The target is a Clostridiaceae protein containing a NifU N-terminal domain, from the NIF system of FeS cluster assembly; the sequence here may cover just one domain. Its site combines β-strands with neighbouring loops, and the binder is a nanobody.

Target sequence: MATVPEKLAAYAKMENIMPPDAQCTGCVQGDDRLVILGFKTERKLITEIGYLSSDAKLPILHACMNALCELMKGKAVVTAGLPQRNAIAKLLSDNGTLSEADQSFAIMAELALNYAVCDYASRCKE

Starting nanobody: QVQLVESGGGLVQAEGSLRLSCLVSGDVSILLVAGWYRQAPGKQREFVARIVYYDELDYADSVRGRFTISKDNSKKTLYLQMGSLQPEDTAVYYCRLIGFNHYWGQGTQVTVSS

Computed backbone of the complex, before any changes:
């Protein structure tokens, strides 16, 4: 079973790159870092999801973003609108919690997704 | 504030070449993506090429091997070198920047005659 540092490193190395034709996007800035998350849907289900970050080397940021992307693949957009920060923390820790510093990146990931879901509601209505 | 101005479009014969330029003016804060899209008459706008993570290049399958995206940061200019042009490449070509905001140029017409 992977240790907590190994779980974080595994997620940080994933390559969930934002699709160039993403239909819905959400952008968040904090501490001079910029993150954008985008997804595509079919029949209100997320079929592709990924992100881009201005900070290429911060493992906790990438781990949180990739963990969120993995959680949302195949999910309904309405599910993506629910709070996700605790689900991210559960994937990256043994006890379901992150430090306060690390938790800020799970919140950043959740906010980016929330903005993308709002974008979906305004553009992709069916 | 930020403006994108495309140039270099025009009429060209099949198998010909063109180079498009996109000049970026205004406050150039953090950028995540620089890319090109196109829209043919009666069709939806489609992806052509992009630069992500600074130097990683991504191309649509229909243009891979024929088109080359590049940038010159000192000139704040994005380029698209188009070779082996075919009539189906006829479209209005738009540059796009994604950072804190999404920016689109007004477009430049490329017409490929047979």
């Amino acid at each position: 079973m992977a240790t907590v540092p190994e779980k974080l490193a595994a997620y940080a190395k994933m390559e969930n790159i934002m699709p160039p034709d993403a239909q819905c996007t959400g952008c968040v800035q904090g501490d001079d870092r910029l993150v954008i998350l985008g997804f595509k849907t079919e029949r209100k289900l997320i079929t592709e999801i990924g992100y881009l970050s201005s900070d290429a080397k911060l493992p906790i940021l990438h781990a949180c973003m990739n963990a969120l992307c993995e959680l949302m693949k195949g999910k309904a957009v309405v599910t993506a609108g629910l709070p996700q920060r605790n689900a991210i923390a559960k994937l990256l820790s043994d006890n379901g919690t992150l430090s306060e510093a690390d938790q800020s990146f799970a919140i950043m990931a959740e906010l980016a997704l929330n903005y993308a879901v709002c974008d979906y509601a305004s553009r992709c209505k069916e | 504030q930020v403006q994108l101005v495309e140039s270099g479009g025009g009429l060209v014969q099949a198998e010909g070449s063109l180079r498009l330029s996109c000049l970026v003016s205004g406050d150039v804060s953090i950028l995540l993506v620089a890319g090109w899209y196109r829209q043919a008459p009666g069709k939806q706008r489609e992806f052509v090429a992009r630069i992500v993570y600074y130097d990683e290049l991504d191309y649509a399958d229909s243009v891979r091997g024929r088109f080359t995206i590049s940038k010159d940061n000192s000139k704040k200019t994005l380029y698209l070198q188009m070779g082996s042009l075919q009539p189906e490449d006829t479209a209005v070509y738009y540059c796009r920047l994604i950072g804190f905001n999404h920016y689109w140029g007004q477009g430049t017409q490329v017409t490929v005659s047979s």

All structures and binding outcomes here are predictions, with no measurements behind them. Numbering is sequential along each chain, without an antibody scheme.

Initially, the nanobody's CDR1 residue Leu32 lies across target Leu34, Ile36, Leu52, Ser53 and Ser54, with CDR2 and CDR3 contacts alongside. Binder Tyr37, Phe47 and Arg50 gather around target Pro20.

## Variant 1

Ile30Leu with Val33Pro is predicted to destabilize the complex. In the starting CDR1, Ile30 rests on target Leu34 and Val33 grazes target Leu52. The variant cannot be placed reliably; proline may distort the backbone beside binder Leu32.

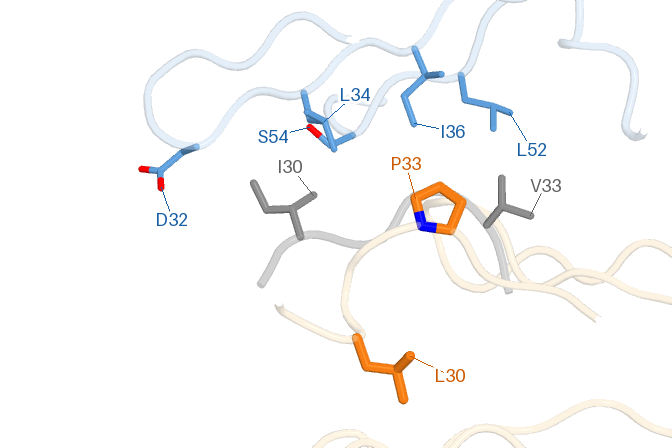
Ile30Leu and Val33Pro near target Leu34 and Leu52, with old side chains gray, new ones orange and target residues blue. Each close-up shows one of several predicted models, with close polar atoms joined by dashes; some don't hold up in repeat predictions, and the text doesn't count them.

## Variant 2

Computed binding goes down with Leu32Ile and Ile98Phe. Binder Leu32 covers the hydrophobic strand surface, while CDR3 Ile98 just reaches target Met18 and Ile36. No dependable pose emerges, so poor fit from altered branching or added bulk is only an inference.

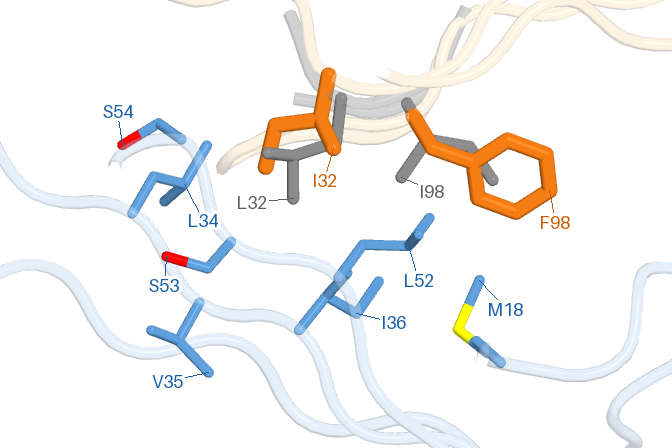
Leu32Ile and Ile98Phe, overlaid on the earlier pose, near target Met18, Leu34 and Ile36.

## Variant 3

Leu32Ala and Tyr53Lys together lower computed binding. Both original side chains contact target Leu52, Tyr53 doing so from CDR2. The new arrangement is uncertain, but alanine is probably too short to cover the surface that leucine does.

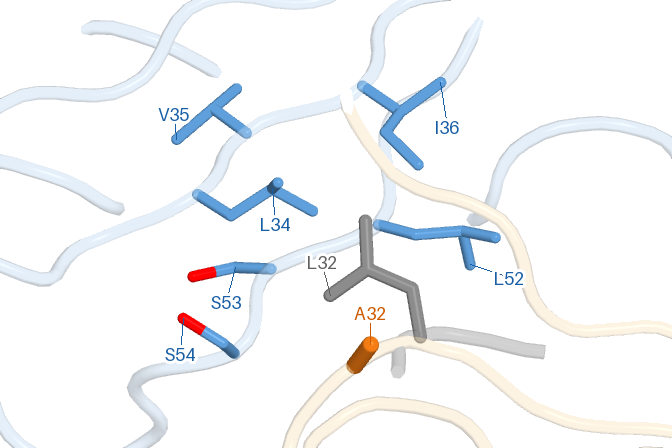
Leu32Ala facing target Leu34, Ile36 and Leu52.

## Variant 4

Pairing Arg50Pro with Tyr53Leu is predicted to destabilize the complex. Arg50, in CDR2, hydrogen-bonds to the backbone of target Met18 and lies against Pro20. Proline cannot donate that bond, a plausible cost, although the variant has no trustworthy pose.

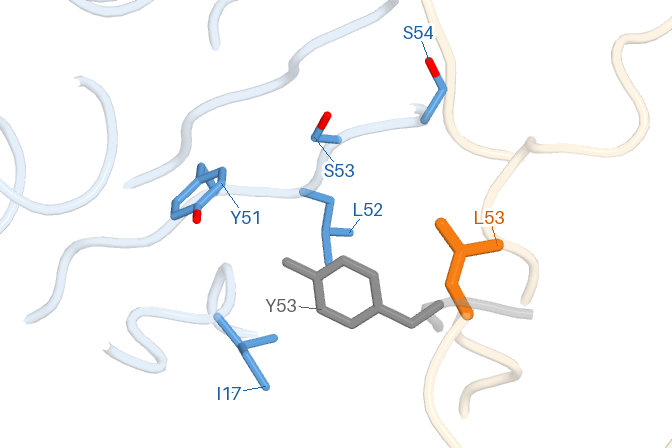
Tyr53Leu, overlaid on the earlier pose, near target Leu52 and Ser53.

## Variant 5

With Tyr53Asp and Asp58Ser, computed binding goes down sharply. CDR2 Asp58 only brushes target Pro20, whereas Tyr53 leans on target Leu52. The variant's placement is unresolved, but a carboxylate beside that leucine could be costly to desolvate.

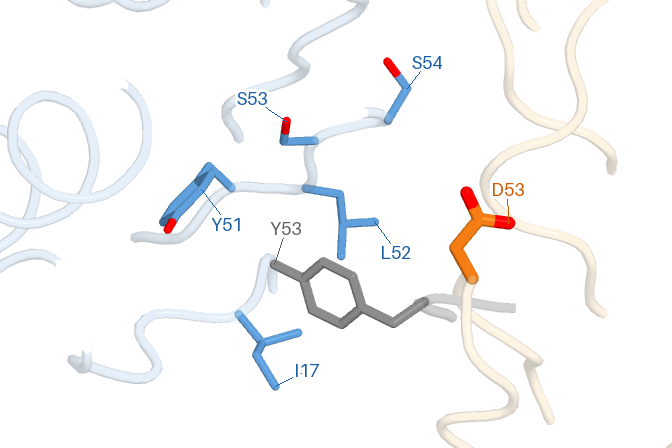
Tyr53Asp, overlaid on the earlier pose, beside target Leu52.

## Variant 6

Tyr53Leu, this time with Gly99Trp, is predicted to destabilize the complex. CDR3 Gly99 skims target Cys27 and Leu34, where an indole may not fit. Without a reliable pose, I cannot separate that from losing the tyrosine against target Leu52.

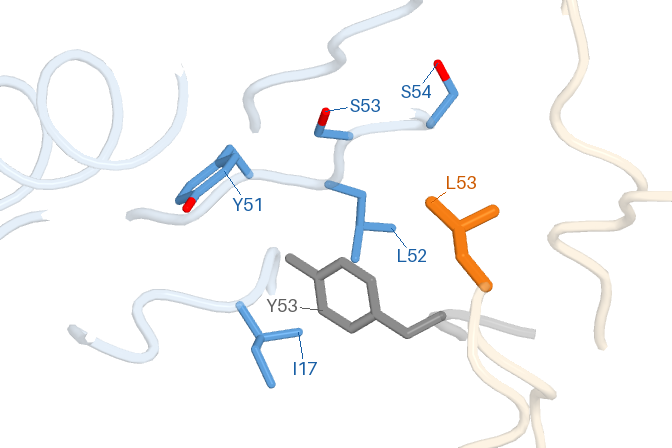
Tyr53Leu, superimposed on the earlier pose, with target Ile17 and Leu52.

## Variant 7

Leu32Phe plus Ile98Val sends computed binding down. A rigid ring may sit poorly where leucine meets target Leu34 and Ile36, and valine shortens an already marginal contact. No convincing pose results, and the starting design remains the incumbent.

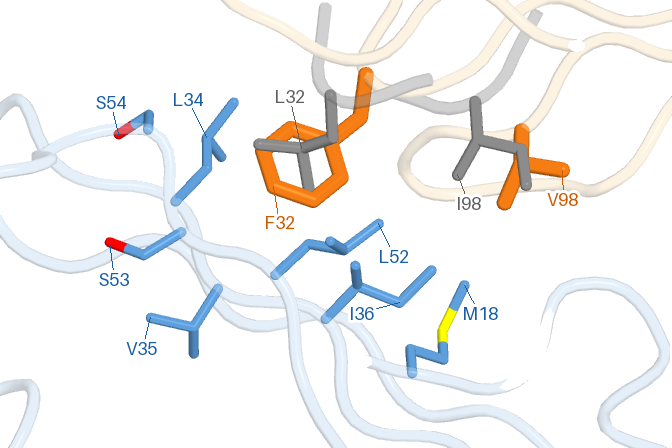
Leu32Phe and Ile98Val near target Met18, Leu34, Ile36 and Leu52.

## Variant 8

Tyr53Lys with Phe100Ser is predicted to stabilize the complex. Lys53 trades the tyrosine's packing against target Leu52 for a glancing contact with Ser53. In CDR3, Phe100 rested on target Gln29 and Leu34; Ser100 merely brushes these and Cys27. Meanwhile binder His102 gains a hydrogen bond to target Thr25, perhaps because the smaller residue lets CDR3 settle. Lys53 also appeared in variant 3, so the accompanying replacement matters. Both replacements carry forward.

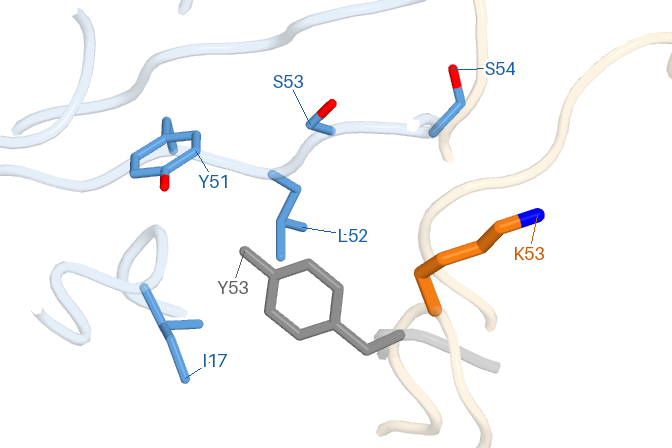
Tyr53Lys beside target Leu52, Ser53 and Ser54.

## Variant 9

Ile98Arg and Gly99Arg are predicted to destabilize the complex severely relative to the new incumbent. These positions lightly touch target Met18, Ile36, Cys27 and Leu34. The variant finds no clear placement; adjacent positive charges probably suit this nonpolar surface badly.

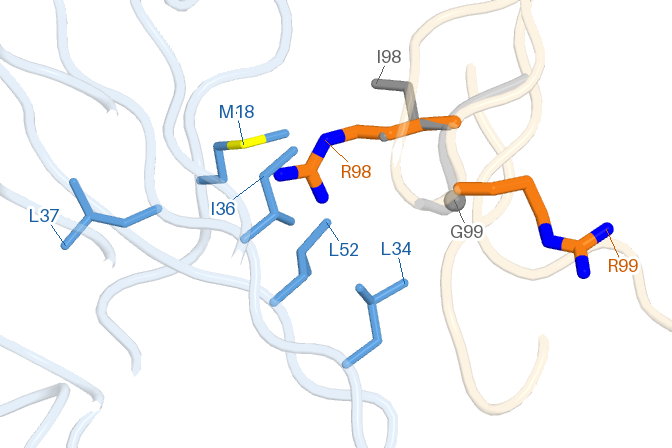
Ile98Arg and Gly99Arg, overlaid on the earlier pose, near target Met18, Leu34 and Ile36.

## Variant 10

Computed binding goes up with Glu56Lys and Gly99Ala. CDR2 Glu56 hardly reached target Ile17; lysine lies against it and forms a salt bridge with target Glu15. Ala99 keeps only a light touch on target Leu34. Charge complementarity is the likelier explanation, though neither replacement is tested alone. Both join the incumbent.

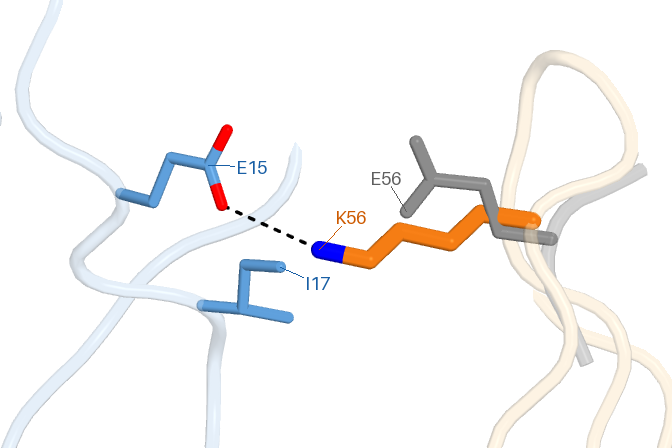
Glu56Lys with target Glu15 and Ile17.

## Variant 11

Tyr54Gly with His102Pro drives computed binding far down. In the incumbent, CDR2 Tyr54 hydrogen-bonds to the backbone of target Ser54 and Ala56 and contacts Asp55 and Ala56, while binder His102 rests on target Thr25. Neither new residue holds a steady contact. Binder Lys56 also loses its salt bridge and packing, and closer contact between Ile98 and target Ile36 apparently cannot compensate.

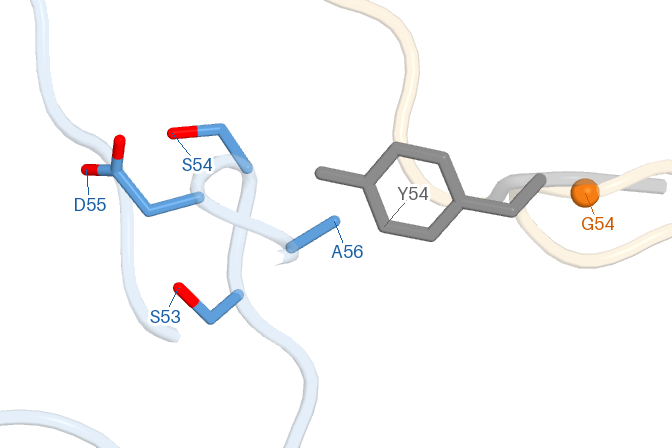
Tyr54Gly beside target Ser54, Asp55 and Ala56.

## Variant 12

Arg50Lys and Ser100Asn are predicted to destabilize the complex greatly. Binder Ser100 has only faint contacts, so suspicion falls on position 50: lysine keeps the charge but may not reproduce arginine's fit against target Met18 and Pro20. There is no reliable pose to confirm this.

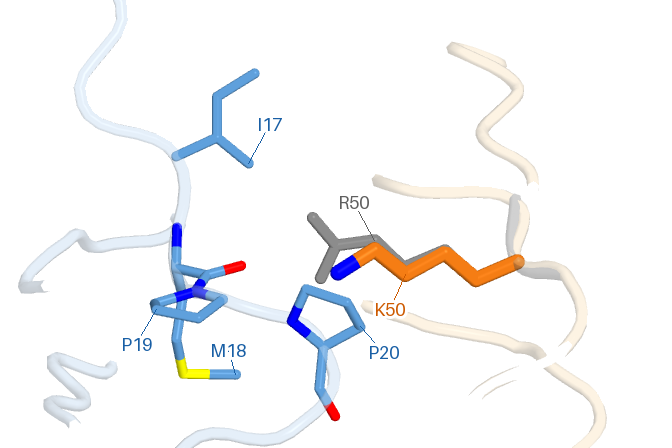
Arg50Lys, overlaid on the earlier pose, near target Met18 and Pro20.

## Variant 13

Ser29Pro and Val52Leu raise computed binding. In CDR2, the longer side chain shifts its packing from target Leu52 to target Ile17. Binder position 29 makes no steady contact before or after, though proline might stiffen CDR1. Binder Tyr54 loses its hydrogen bonds and Lys56 its packing against Ile17, so the contacts do not fully explain the gain. This becomes the incumbent.

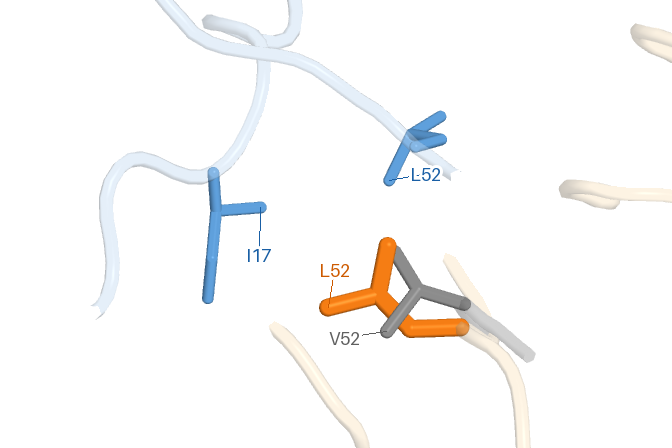
Binder Val52Leu with target Ile17 and Leu52.

## Variant 14

Computed binding drops steeply with Ile98Tyr and Asn101Gly. Tyr98 presses against target Met18 and Ile36, which isoleucine only grazed, and binder Tyr54 regains its bond to the target Ala56 backbone. However, binder His102 loses its hydrogen bond to target Thr25. Position 101 has no steady contact either way; the ring or the flexible glycine may disturb CDR3.

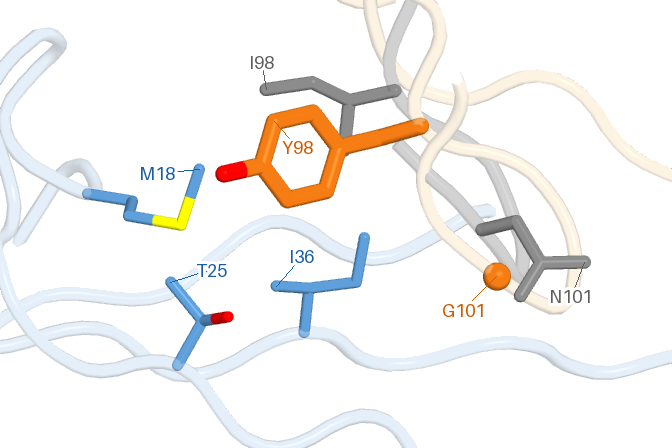
Ile98Tyr and Asn101Gly with target Met18, Thr25 and Ile36.

## Variant 15

Tyr54Asn with Asp58Tyr is predicted to destabilize the complex strongly. The incumbent's Tyr54 lies against target Ala56, while Asp58 has no persistent contact. The variant cannot be positioned with confidence; lost aromatic packing and new bulk at 58 are both possible causes.

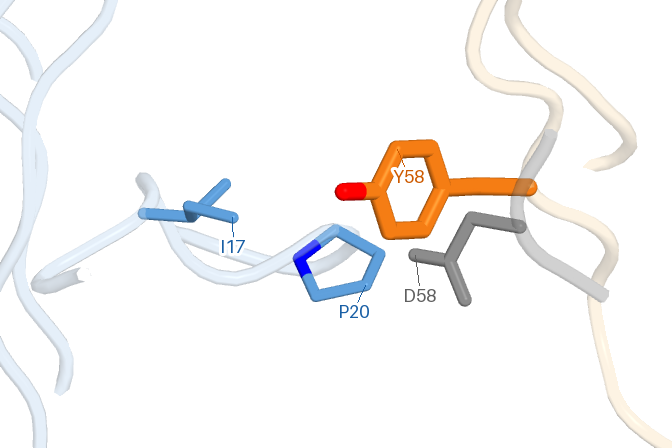
Asp58Tyr near target Ile17 and Pro20.

## Variant 16

Combining Tyr54Gly and Ile98Tyr takes computed binding far down. Tyr98 again contacts target Met18 and Ile36, but Gly54 gives up target Ala56. Binder Tyr37 loses its packing against target Pro20, and His102 its bond to target Thr25. That bond disappears in both Tyr98 variants, suggesting that the ring displaces CDR3.

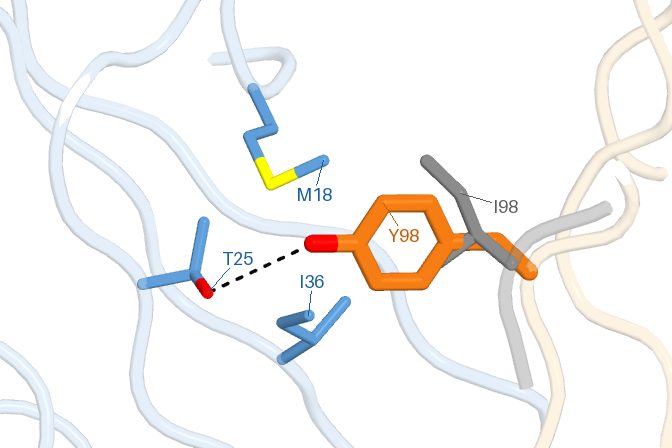
Ile98Tyr near target Met18, Thr25 and Ile36.

## The resulting design

Variant 13 is the best overall, carrying Ser29Pro, Val52Leu, Tyr53Lys, Glu56Lys, Gly99Ala and Phe100Ser. Its computed binding is far above that of the start, and its predicted interface is moderately confident.

Final nanobody: QVQLVESGGGLVQAEGSLRLSCLVSGDVPILLVAGWYRQAPGKQREFVARILKYDKLDYADSVRGRFTISKDNSKKTLYLQMGSLQPEDTAVYYCRLIASNHYWGQGTQVTVSS

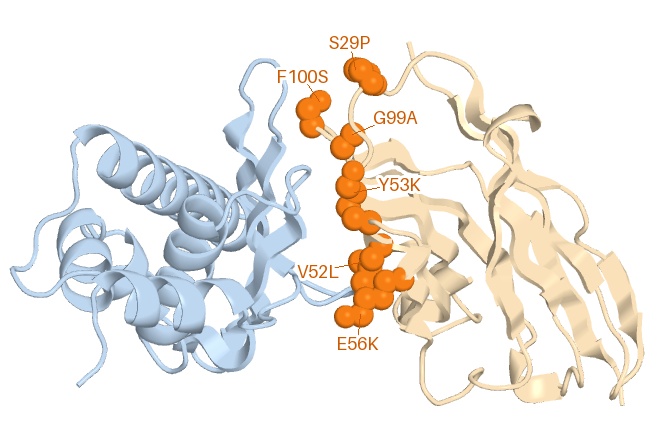
The final complex, with the target pale blue, the binder pale orange and side chains that differ from the start as orange spheres.

## What the target wants

Because replacements came in pairs, individual preferences are inferences. On the target's hydrophobic Leu34, Ile36 and Leu52, the predictions favor aliphatic binder residues: Leu32, flanked by Ile30 and Val33. Around target Met18 and Pro20, they favor keeping Arg50, alongside the untested framework residues Tyr37 and Phe47; all supply packing, and Arg50 and Tyr37 hydrogen-bond to the target backbone.

In CDR2, the favored arrangement has leucine at 52 against target Ile17, lysine at 53 against target Ser54, tyrosine at 54 against target Ala56, and a positive charge at 56 facing target Glu15. In CDR3, it has isoleucine at 98, small side chains at 99 and 100, and His102 hydrogen-bonded to target Thr25.

The predictions disfavor variants that replace binder Leu32, Arg50 or Tyr54, even conservatively, or that put aromatic rings or arginine at 98 or 99. Extra local packing is not expected to help when it costs contacts elsewhere in the interface.